Sequence variants of a minibinder against a Bacteroidales fructan hydrolase

The target was a fructan hydrolase from Bacteroidales, represented by a sequence that may be one domain of the protein. The site comprised an exposed β-strand, the neighbouring N-terminal segment and a patch around a short helix.

Target sequence: MSTTIKMWAVFDPEGQPVEWSLRPNEEWCIEDFIGQSSWGNYEKQGHTCRPVRVTIEELPQGEK

Starting 87-residue minibinder: DSKPKPGKARFRLIIDADNGDEKNAKEIDFTVDFDDNGTGIGTSEKSPKYILKFKFDDNTVTITINANGVDAEETHPASVFPSFLAQ

Structures and outcomes alike were computed rather than measured, so even plausible effects on binding remain predictions.

In the starting model, the binder's first strand and the following loop paired with the target backbone from Pro51 to Leu59. Other binder residues met target Glu19, Trp20 and Arg23 on one flank and target Met1, Thr3 and Ile5 on the other. Each mutant was made from the current lead, initially the starting design, and compared with it. All mutations were in the binder.

The first mutant combined Ser47His, Tyr50Arg and Asn68Val. Ser47 and Tyr50 had hydrogen-bonded to target Glu19, and Asn68 had rested on target Trp20. Computed binding was about the same. His47 kept a hydrogen bond and Arg50 formed a salt bridge with target Glu19, but binder Lys26 lost its own bridge and Val68 left target Trp20. Arg50 also approached the like-charged target Arg23, so gains and costs may have cancelled.

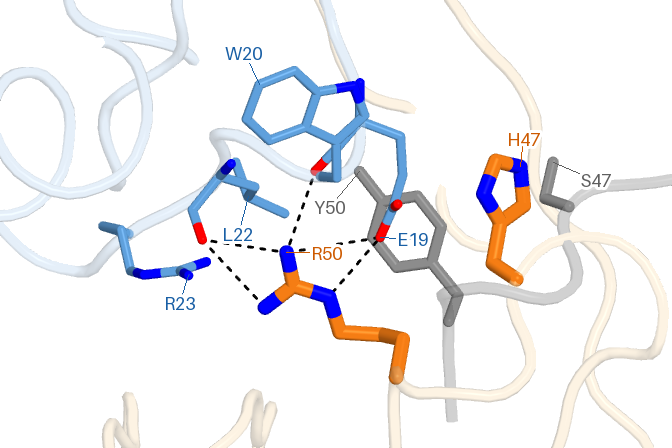
Tyr50Arg and Ser47His are shown with target Glu19, Trp20, Leu22 and Arg23 (old side chains gray, new ones orange, target residues blue). Only one of the repeated predictions is pictured each time, with dashes for its possible hydrogen bonds; only those that persist from model to model count as bonds in the text.

Ser47Lys and Tyr50His altered the same two partners of target Glu19, while Phe81Ser removed a ring lying against target Met1, Ile56 and Glu58. The calculation showed no clear preference. His50 hydrogen-bonded to target Glu19 and touched target Trp20, possibly offsetting the absence of stable contacts from Lys47 and Ser81.

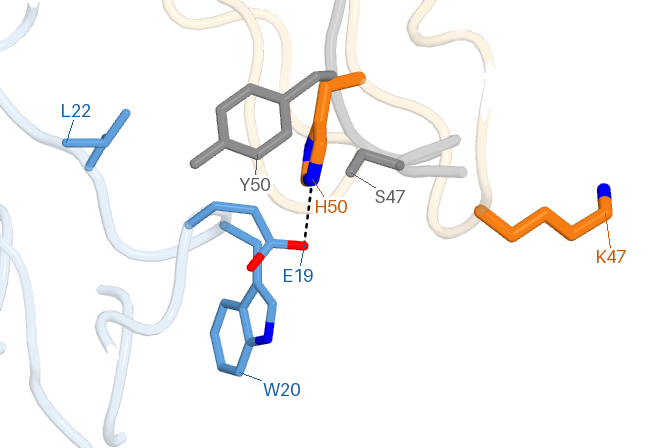
Tyr50His and Ser47Lys appear beside target Glu19, Trp20 and Leu22.

Ser47Lys was next paired with Ala67Glu, at an alanine that touched target Trp20 and bonded through its backbone to target Arg23. Computed binding held level. Glu67 formed a salt bridge with that arginine but lay near target Asp32, where repulsion may have cancelled the benefit. Lys47 again found no partner.

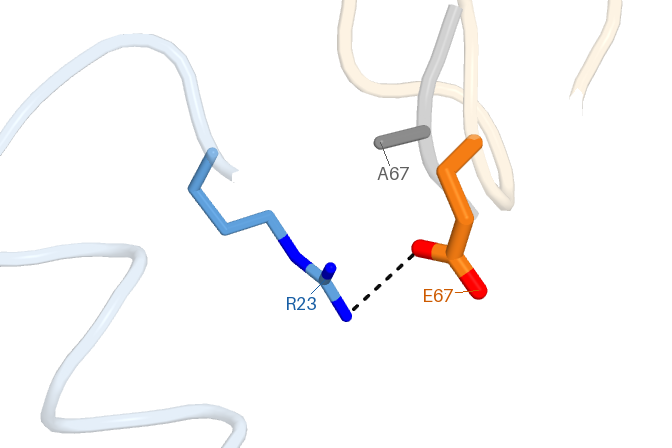
Ala67Glu is shown with target Arg23, the old binder superimposed on the new pose.

Lys26Glu reversed a charge that had paired with target Glu19, and Lys49Leu replaced a side chain resting on target Trp20. This mutant was neither favored nor disfavored by the calculation. Leu49 maintained the tryptophan contact, and Glu26 stayed against target Glu19 despite their like charges, suggesting that the salt bridge was dispensable.

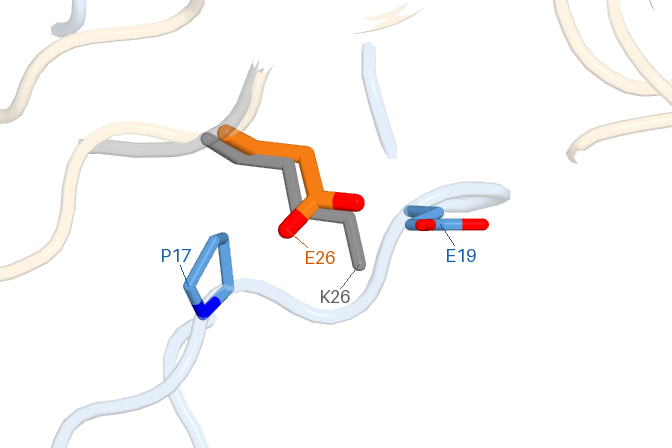
Lys26Glu is drawn with target Pro17 and Glu19.

Asp16Ser and Ile28His changed two strand residues, the first paired through its backbone with target Arg53 and the second lacking a stable contact. Computed binding went up, and this mutant became the current lead. Ser16 preserved the backbone pairing, His28 hydrogen-bonded to target Glu19, and binder Asn24 and Lys26 reached target Gln16. The new bond, or the removal of a negative charge facing an acidic protein, may have helped, but the mutations were not tested separately.

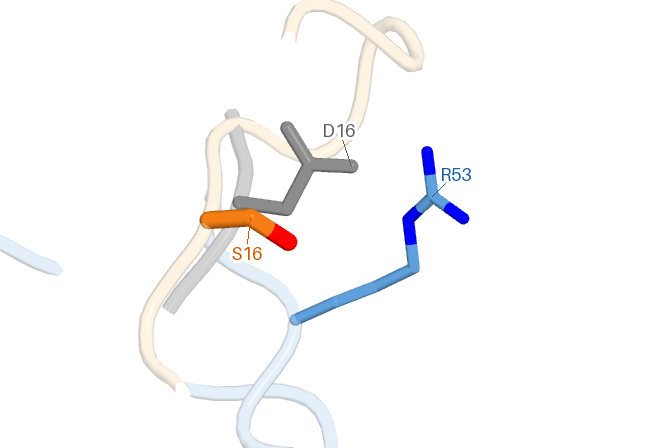
Asp16Ser is shown opposite target Arg53.

Ala9Thr enlarged a first-strand residue that had only grazed target Gln61. There was little change in computed binding. Thr9 lay against target Glu58, a contact at the end of the paired strands that apparently added little.

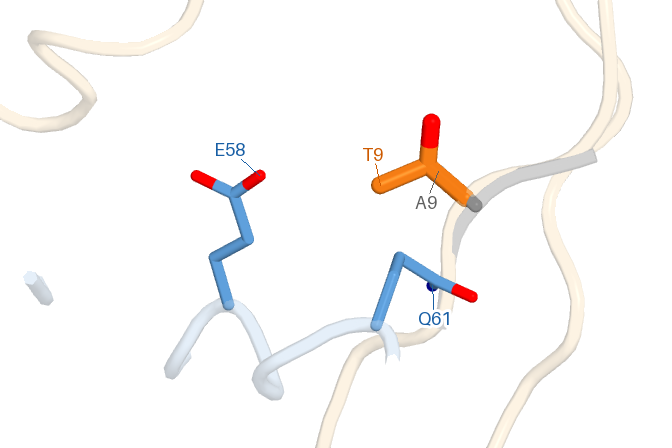
Ala9Thr appears with target Glu58 and Gln61.

Phe11His and Phe84Tyr changed two rings touching target Glu58, and Ser16Glu lengthened the residue opposite target Arg53. The calculation disfavored the combination. His11 bonded to the backbone of target Glu57 and Glu16 formed a salt bridge with target Arg53, while Tyr84 nearly lost contact. The added polar interactions may not have repaid the cost of disturbing two hydrophobic positions.

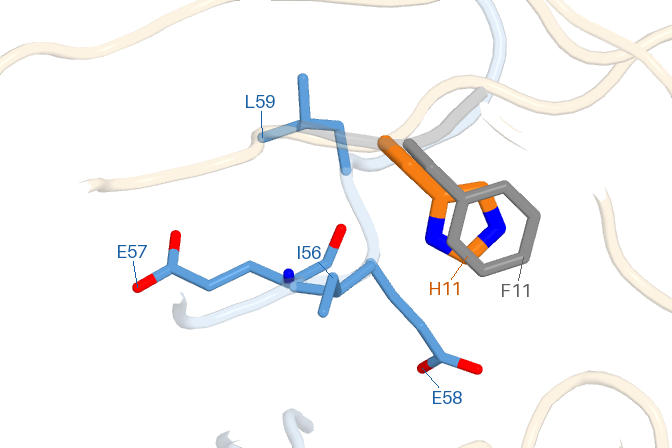
Phe11His is drawn alongside target Ile56 through Leu59.

Asp18Glu, His76Trp and Pro82Leu were introduced together. Asp18 had held target Pro51 by a backbone bond and target Arg53 by a salt bridge, His76 had hydrogen-bonded to target Thr3, and Pro82 had touched target Met1. Computed binding went down. The longer Glu18 switched its bridge to target Lys6, Trp76 lay on target Thr3 and Ile5 without the hydrogen bond, and Leu82 disengaged. Losing either original polar interaction could have contributed.

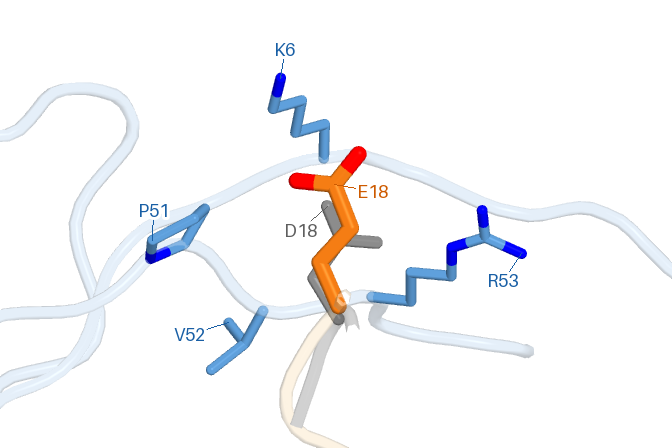
Asp18Glu is shown with target Lys6, Pro51, Val52 and Arg53.

Glu74Thr shortened a sixth-strand residue lying on target Ile5. Computed binding stayed much the same. Thr74 covered the same isoleucine, suggesting that this contact did not require a long or charged side chain.

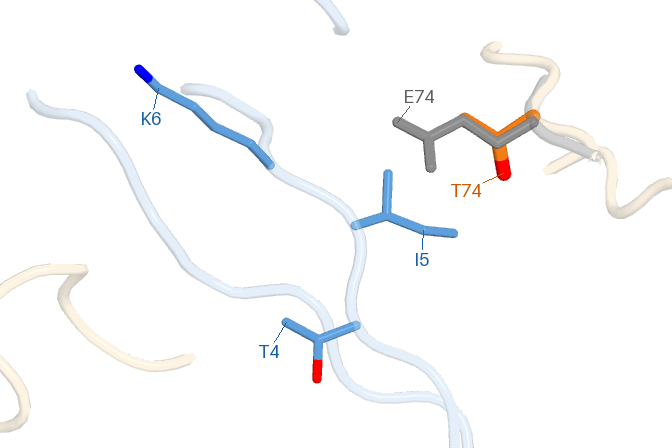
Glu74Thr appears beside target Thr4, Ile5 and Lys6.

Tyr50Leu replaced the fourth-strand tyrosine that bonded to the backbone of target Glu19 and touched target Leu22. The calculation favored this single mutation, and it was carried into the current lead. Leu50 rested against target Glu19, binder Ile15 gained contacts with target Pro17 and Glu19, and binder Lys26 recovered its salt bridge. A smaller aliphatic side chain probably fitted this patch better than tyrosine, an advantage not seen in the earlier combinations containing polar arginine or histidine.

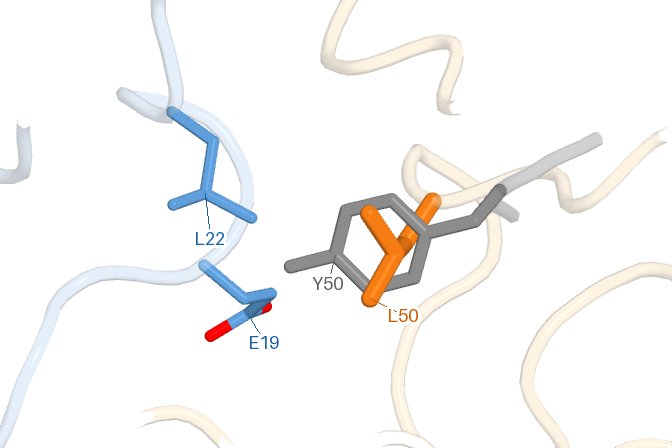
Tyr50Leu is drawn with target Glu19 and Leu22.

His28Ile and Leu50Val changed two residues now lying against target Glu19, and Pro82Ala changed the helix residue touching target Met1. Computed binding rose, making this mutant the current lead. The restored Ile28 and Val50 both kept contact with the glutamate. Ala82 scarcely reached the target, but the backbones of binder Arg10 and Phe84 gained hydrogen bonds to target Gln61 and Glu58, respectively. β-Branched residues suit strands, and removing proline may have let the helix resettle, although no single mutation could be credited.

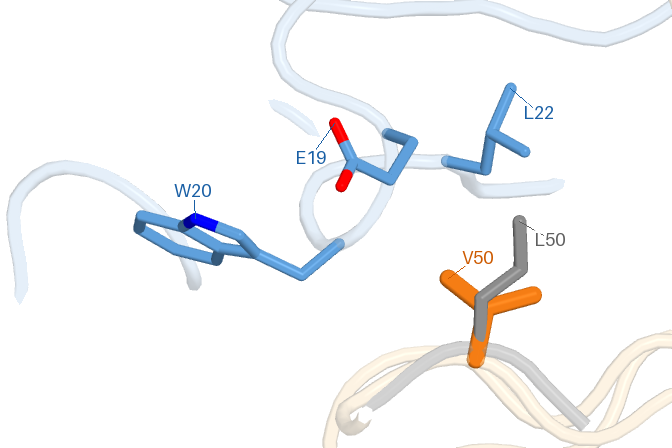
Leu50Val is shown with target Glu19, Trp20 and Leu22.

Ile63Phe enlarged a residue nestled against target Ile5 and Ile56, while Val80Met replaced one that touched target Thr3 and paired with the backbone of target Ser2. Computed binding fell. Phe63 additionally reached target Thr3, but Met80 lacked the backbone bond and binder Leu13 lost target Ile56. The extra bulk may have disturbed an already close fit.

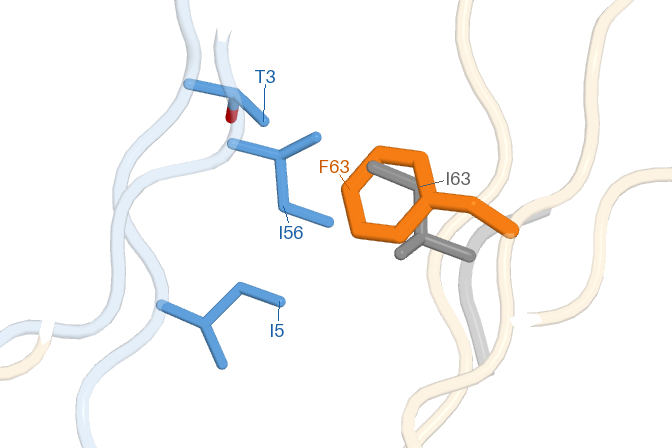
Ile63Phe appears among target Thr3, Ile5 and Ile56.

Leu52Ser removed a hydrophobic neighbour of target Ile56, accompanied by Ser79Thr and Ala82Glu at positions that only brushed target Met1. The mutant was disfavored by the calculation. Ser52 made no stable contact, binder Leu13 and Ile63 also lost target Ile56, and Thr79 and Glu82 remained marginal. A loosened hydrophobic cluster was a likely cause, though placing Glu82 near target Glu58 may also have mattered.

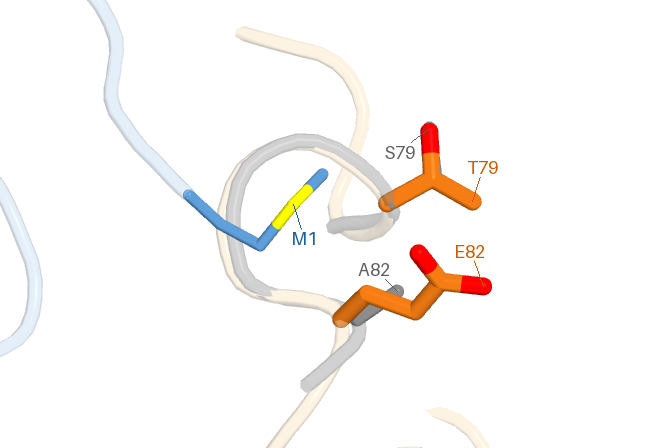
Ala82Glu and Ser79Thr are drawn with target Met1.

Phe11Gln, Asn68Leu and Phe81Pro followed. Both phenylalanines had touched target Glu58, Phe81 had also met target Ile56, and Asn68 had rested on target Trp20. Computed binding dropped. Leu68 retained its contact, whereas Gln11 only skimmed the target strand and Pro81 lost its hold. Because an earlier mutant had tolerated serine at position 81, the loss of Phe11 or proline's backbone constraint seemed the likelier explanation.

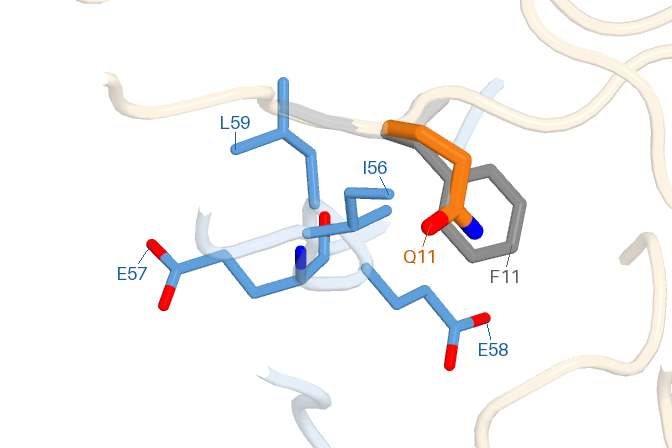
Phe11Gln is shown alongside target Ile56 through Leu59.

Asp29Lys changed a residue just within reach of target Leu59, and Ser47Thr changed a hydrogen-bond partner of target Glu19. The pair left computed binding essentially unchanged. Lys29 lay on target Leu59 and bonded to the backbone of target Lys64, while Thr47 kept its contact without the hydrogen bond. The gain at the target's terminus may have been small or offset by the losses.

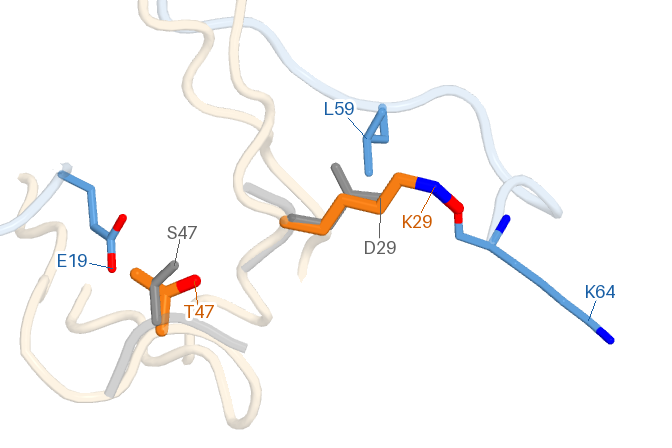
Asp29Lys and Ser47Thr appear with target Glu19, Leu59 and Lys64.

Ala72Gly removed a methyl group resting on target Pro24. The calculation was largely indifferent. Gly72 made only glancing contact with target Met7 and Pro24, implying that the methyl had contributed little.

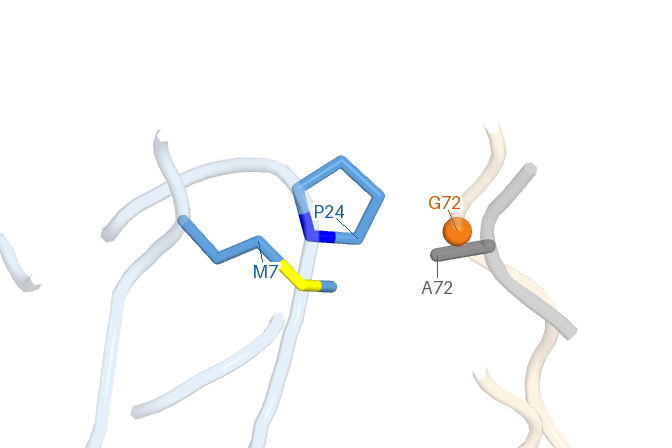
Ala72Gly is drawn with target Met7 and Pro24.

Lys8Arg, Ile14Leu and Phe54Tyr were made together. Lys8 had grazed target Gln61, Ile14 had paired with target Thr55 and touched target Glu57, and Phe54 had lain against target Ile56. Computed binding declined. Arg8 had no stable partner, Leu14 kept only the backbone pairing, and Tyr54 largely withdrew from the isoleucine. A hydroxyl in the hydrophobic cluster, or the loss of β-branching in the paired strand, could have been responsible.

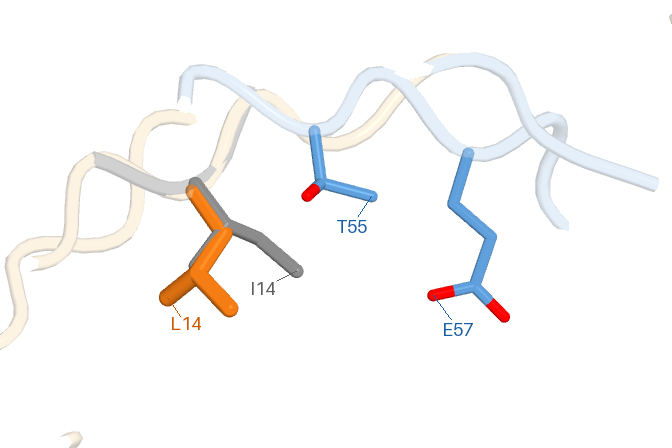
Ile14Leu is shown opposite target Thr55 and Glu57.

Arg12Tyr, Leu13Glu and Ser83Glu formed another mutant. Arg12 had lain along target Glu57 and Leu59, Leu13 had touched target Val54 and Ile56, and Ser83 had scarcely met target Met1 and Glu58. The calculation disfavored these changes. Tyr12 kept its backbone bond but no longer lay against target Glu57. Glu13 put a charge against the same two hydrophobic residues, and Glu83 sat near the like-charged target Glu58, both plausibly costly placements.

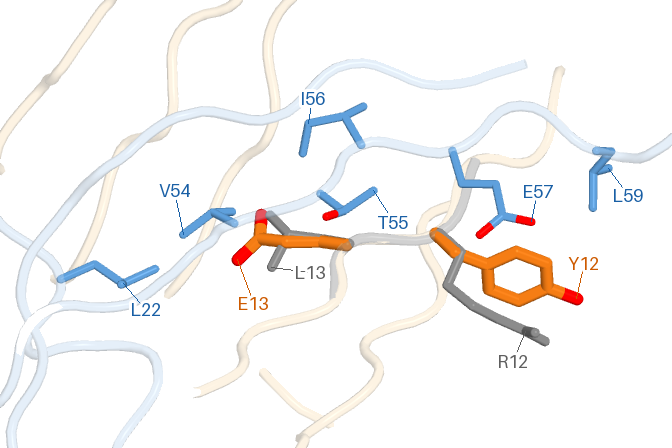
Arg12Tyr and Leu13Glu appear with target Leu22, Val54 through Glu57, and Leu59.

Leu13Asn altered the same hydrophobic contact, together with Gly20Asp and Lys23His in a loop where Gly20 had brushed target Arg53 and Lys23 had no stable partner. Computed binding was little affected. Asn13 retained target Val54 but not Ile56, while Asp20 and His23 only grazed target Arg50 and Gln16, respectively. Position 13 thus appeared to tolerate a neutral polar residue, so any penalty from glutamate there more likely reflected its charge or length than the loss of leucine.

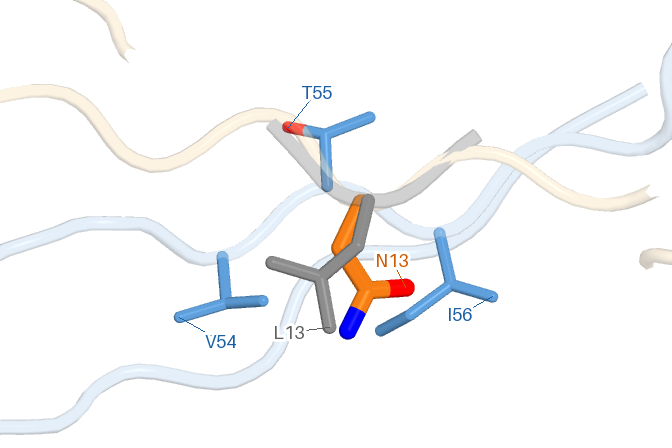
Leu13Asn is drawn with target Val54, Thr55 and Ile56.

The best design overall was the lead produced by His28Ile, Leu50Val and Pro82Ala, and its computed binding was far above that of the start. Because position 28 had returned to isoleucine, its net mutations were Asp16Ser, Tyr50Val and Pro82Ala.

Final sequence: DSKPKPGKARFRLIISADNGDEKNAKEIDFTVDFDDNGTGIGTSEKSPKVILKFKFDDNTVTITINANGVDAEETHPASVFASFLAQ

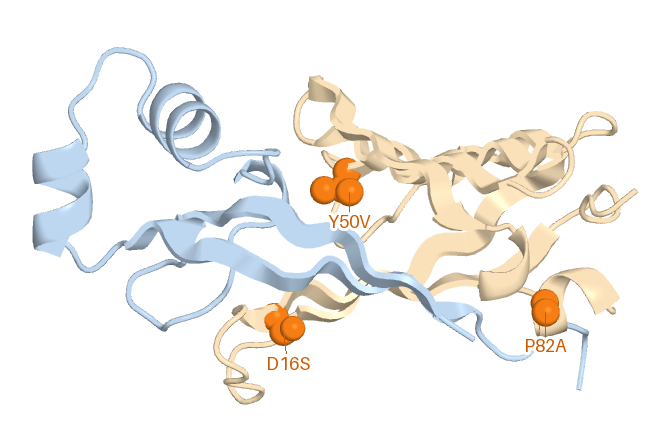
The final complex is shown with the target pale blue, the binder pale orange and side chains differing from the start as orange spheres.

Taken together, the predictions favored a binder that extended the target's sheet, with backbone bonds from binder positions 10, 12, 14, 16 and 18 to target Leu59, Glu57, Thr55, Arg53 and Pro51. The preferred design had a small neutral serine at 16 and an aspartate at 18 that reached target Arg53. Beside the paired strands, hydrophobic binder residues Leu13, Leu52, Phe54, Ile63 and Phe81 surrounded target Ile56, while binder Phe11 and Phe84 lay against target Glu58. Near target Glu19, the calculation favored a compact aliphatic residue at binder position 50, the only position where a single mutation was shown to raise computed binding. Isoleucine at 28 and alanine at 82 were favored as part of a combination.

The predictions argued against polar replacements at binder positions 11, 52 and 54, extra bulk at 63 and 80, and acidic residues at 13, 82 and 83, although each caution came from mutants with several changes. Binder positions 9, 47, 72 and 74 were tolerant of the substitutions tried. New salt bridges brought no dependable gain in computed binding, and the calculation generally favored intact strand pairing supported by closely fitting nonpolar side chains.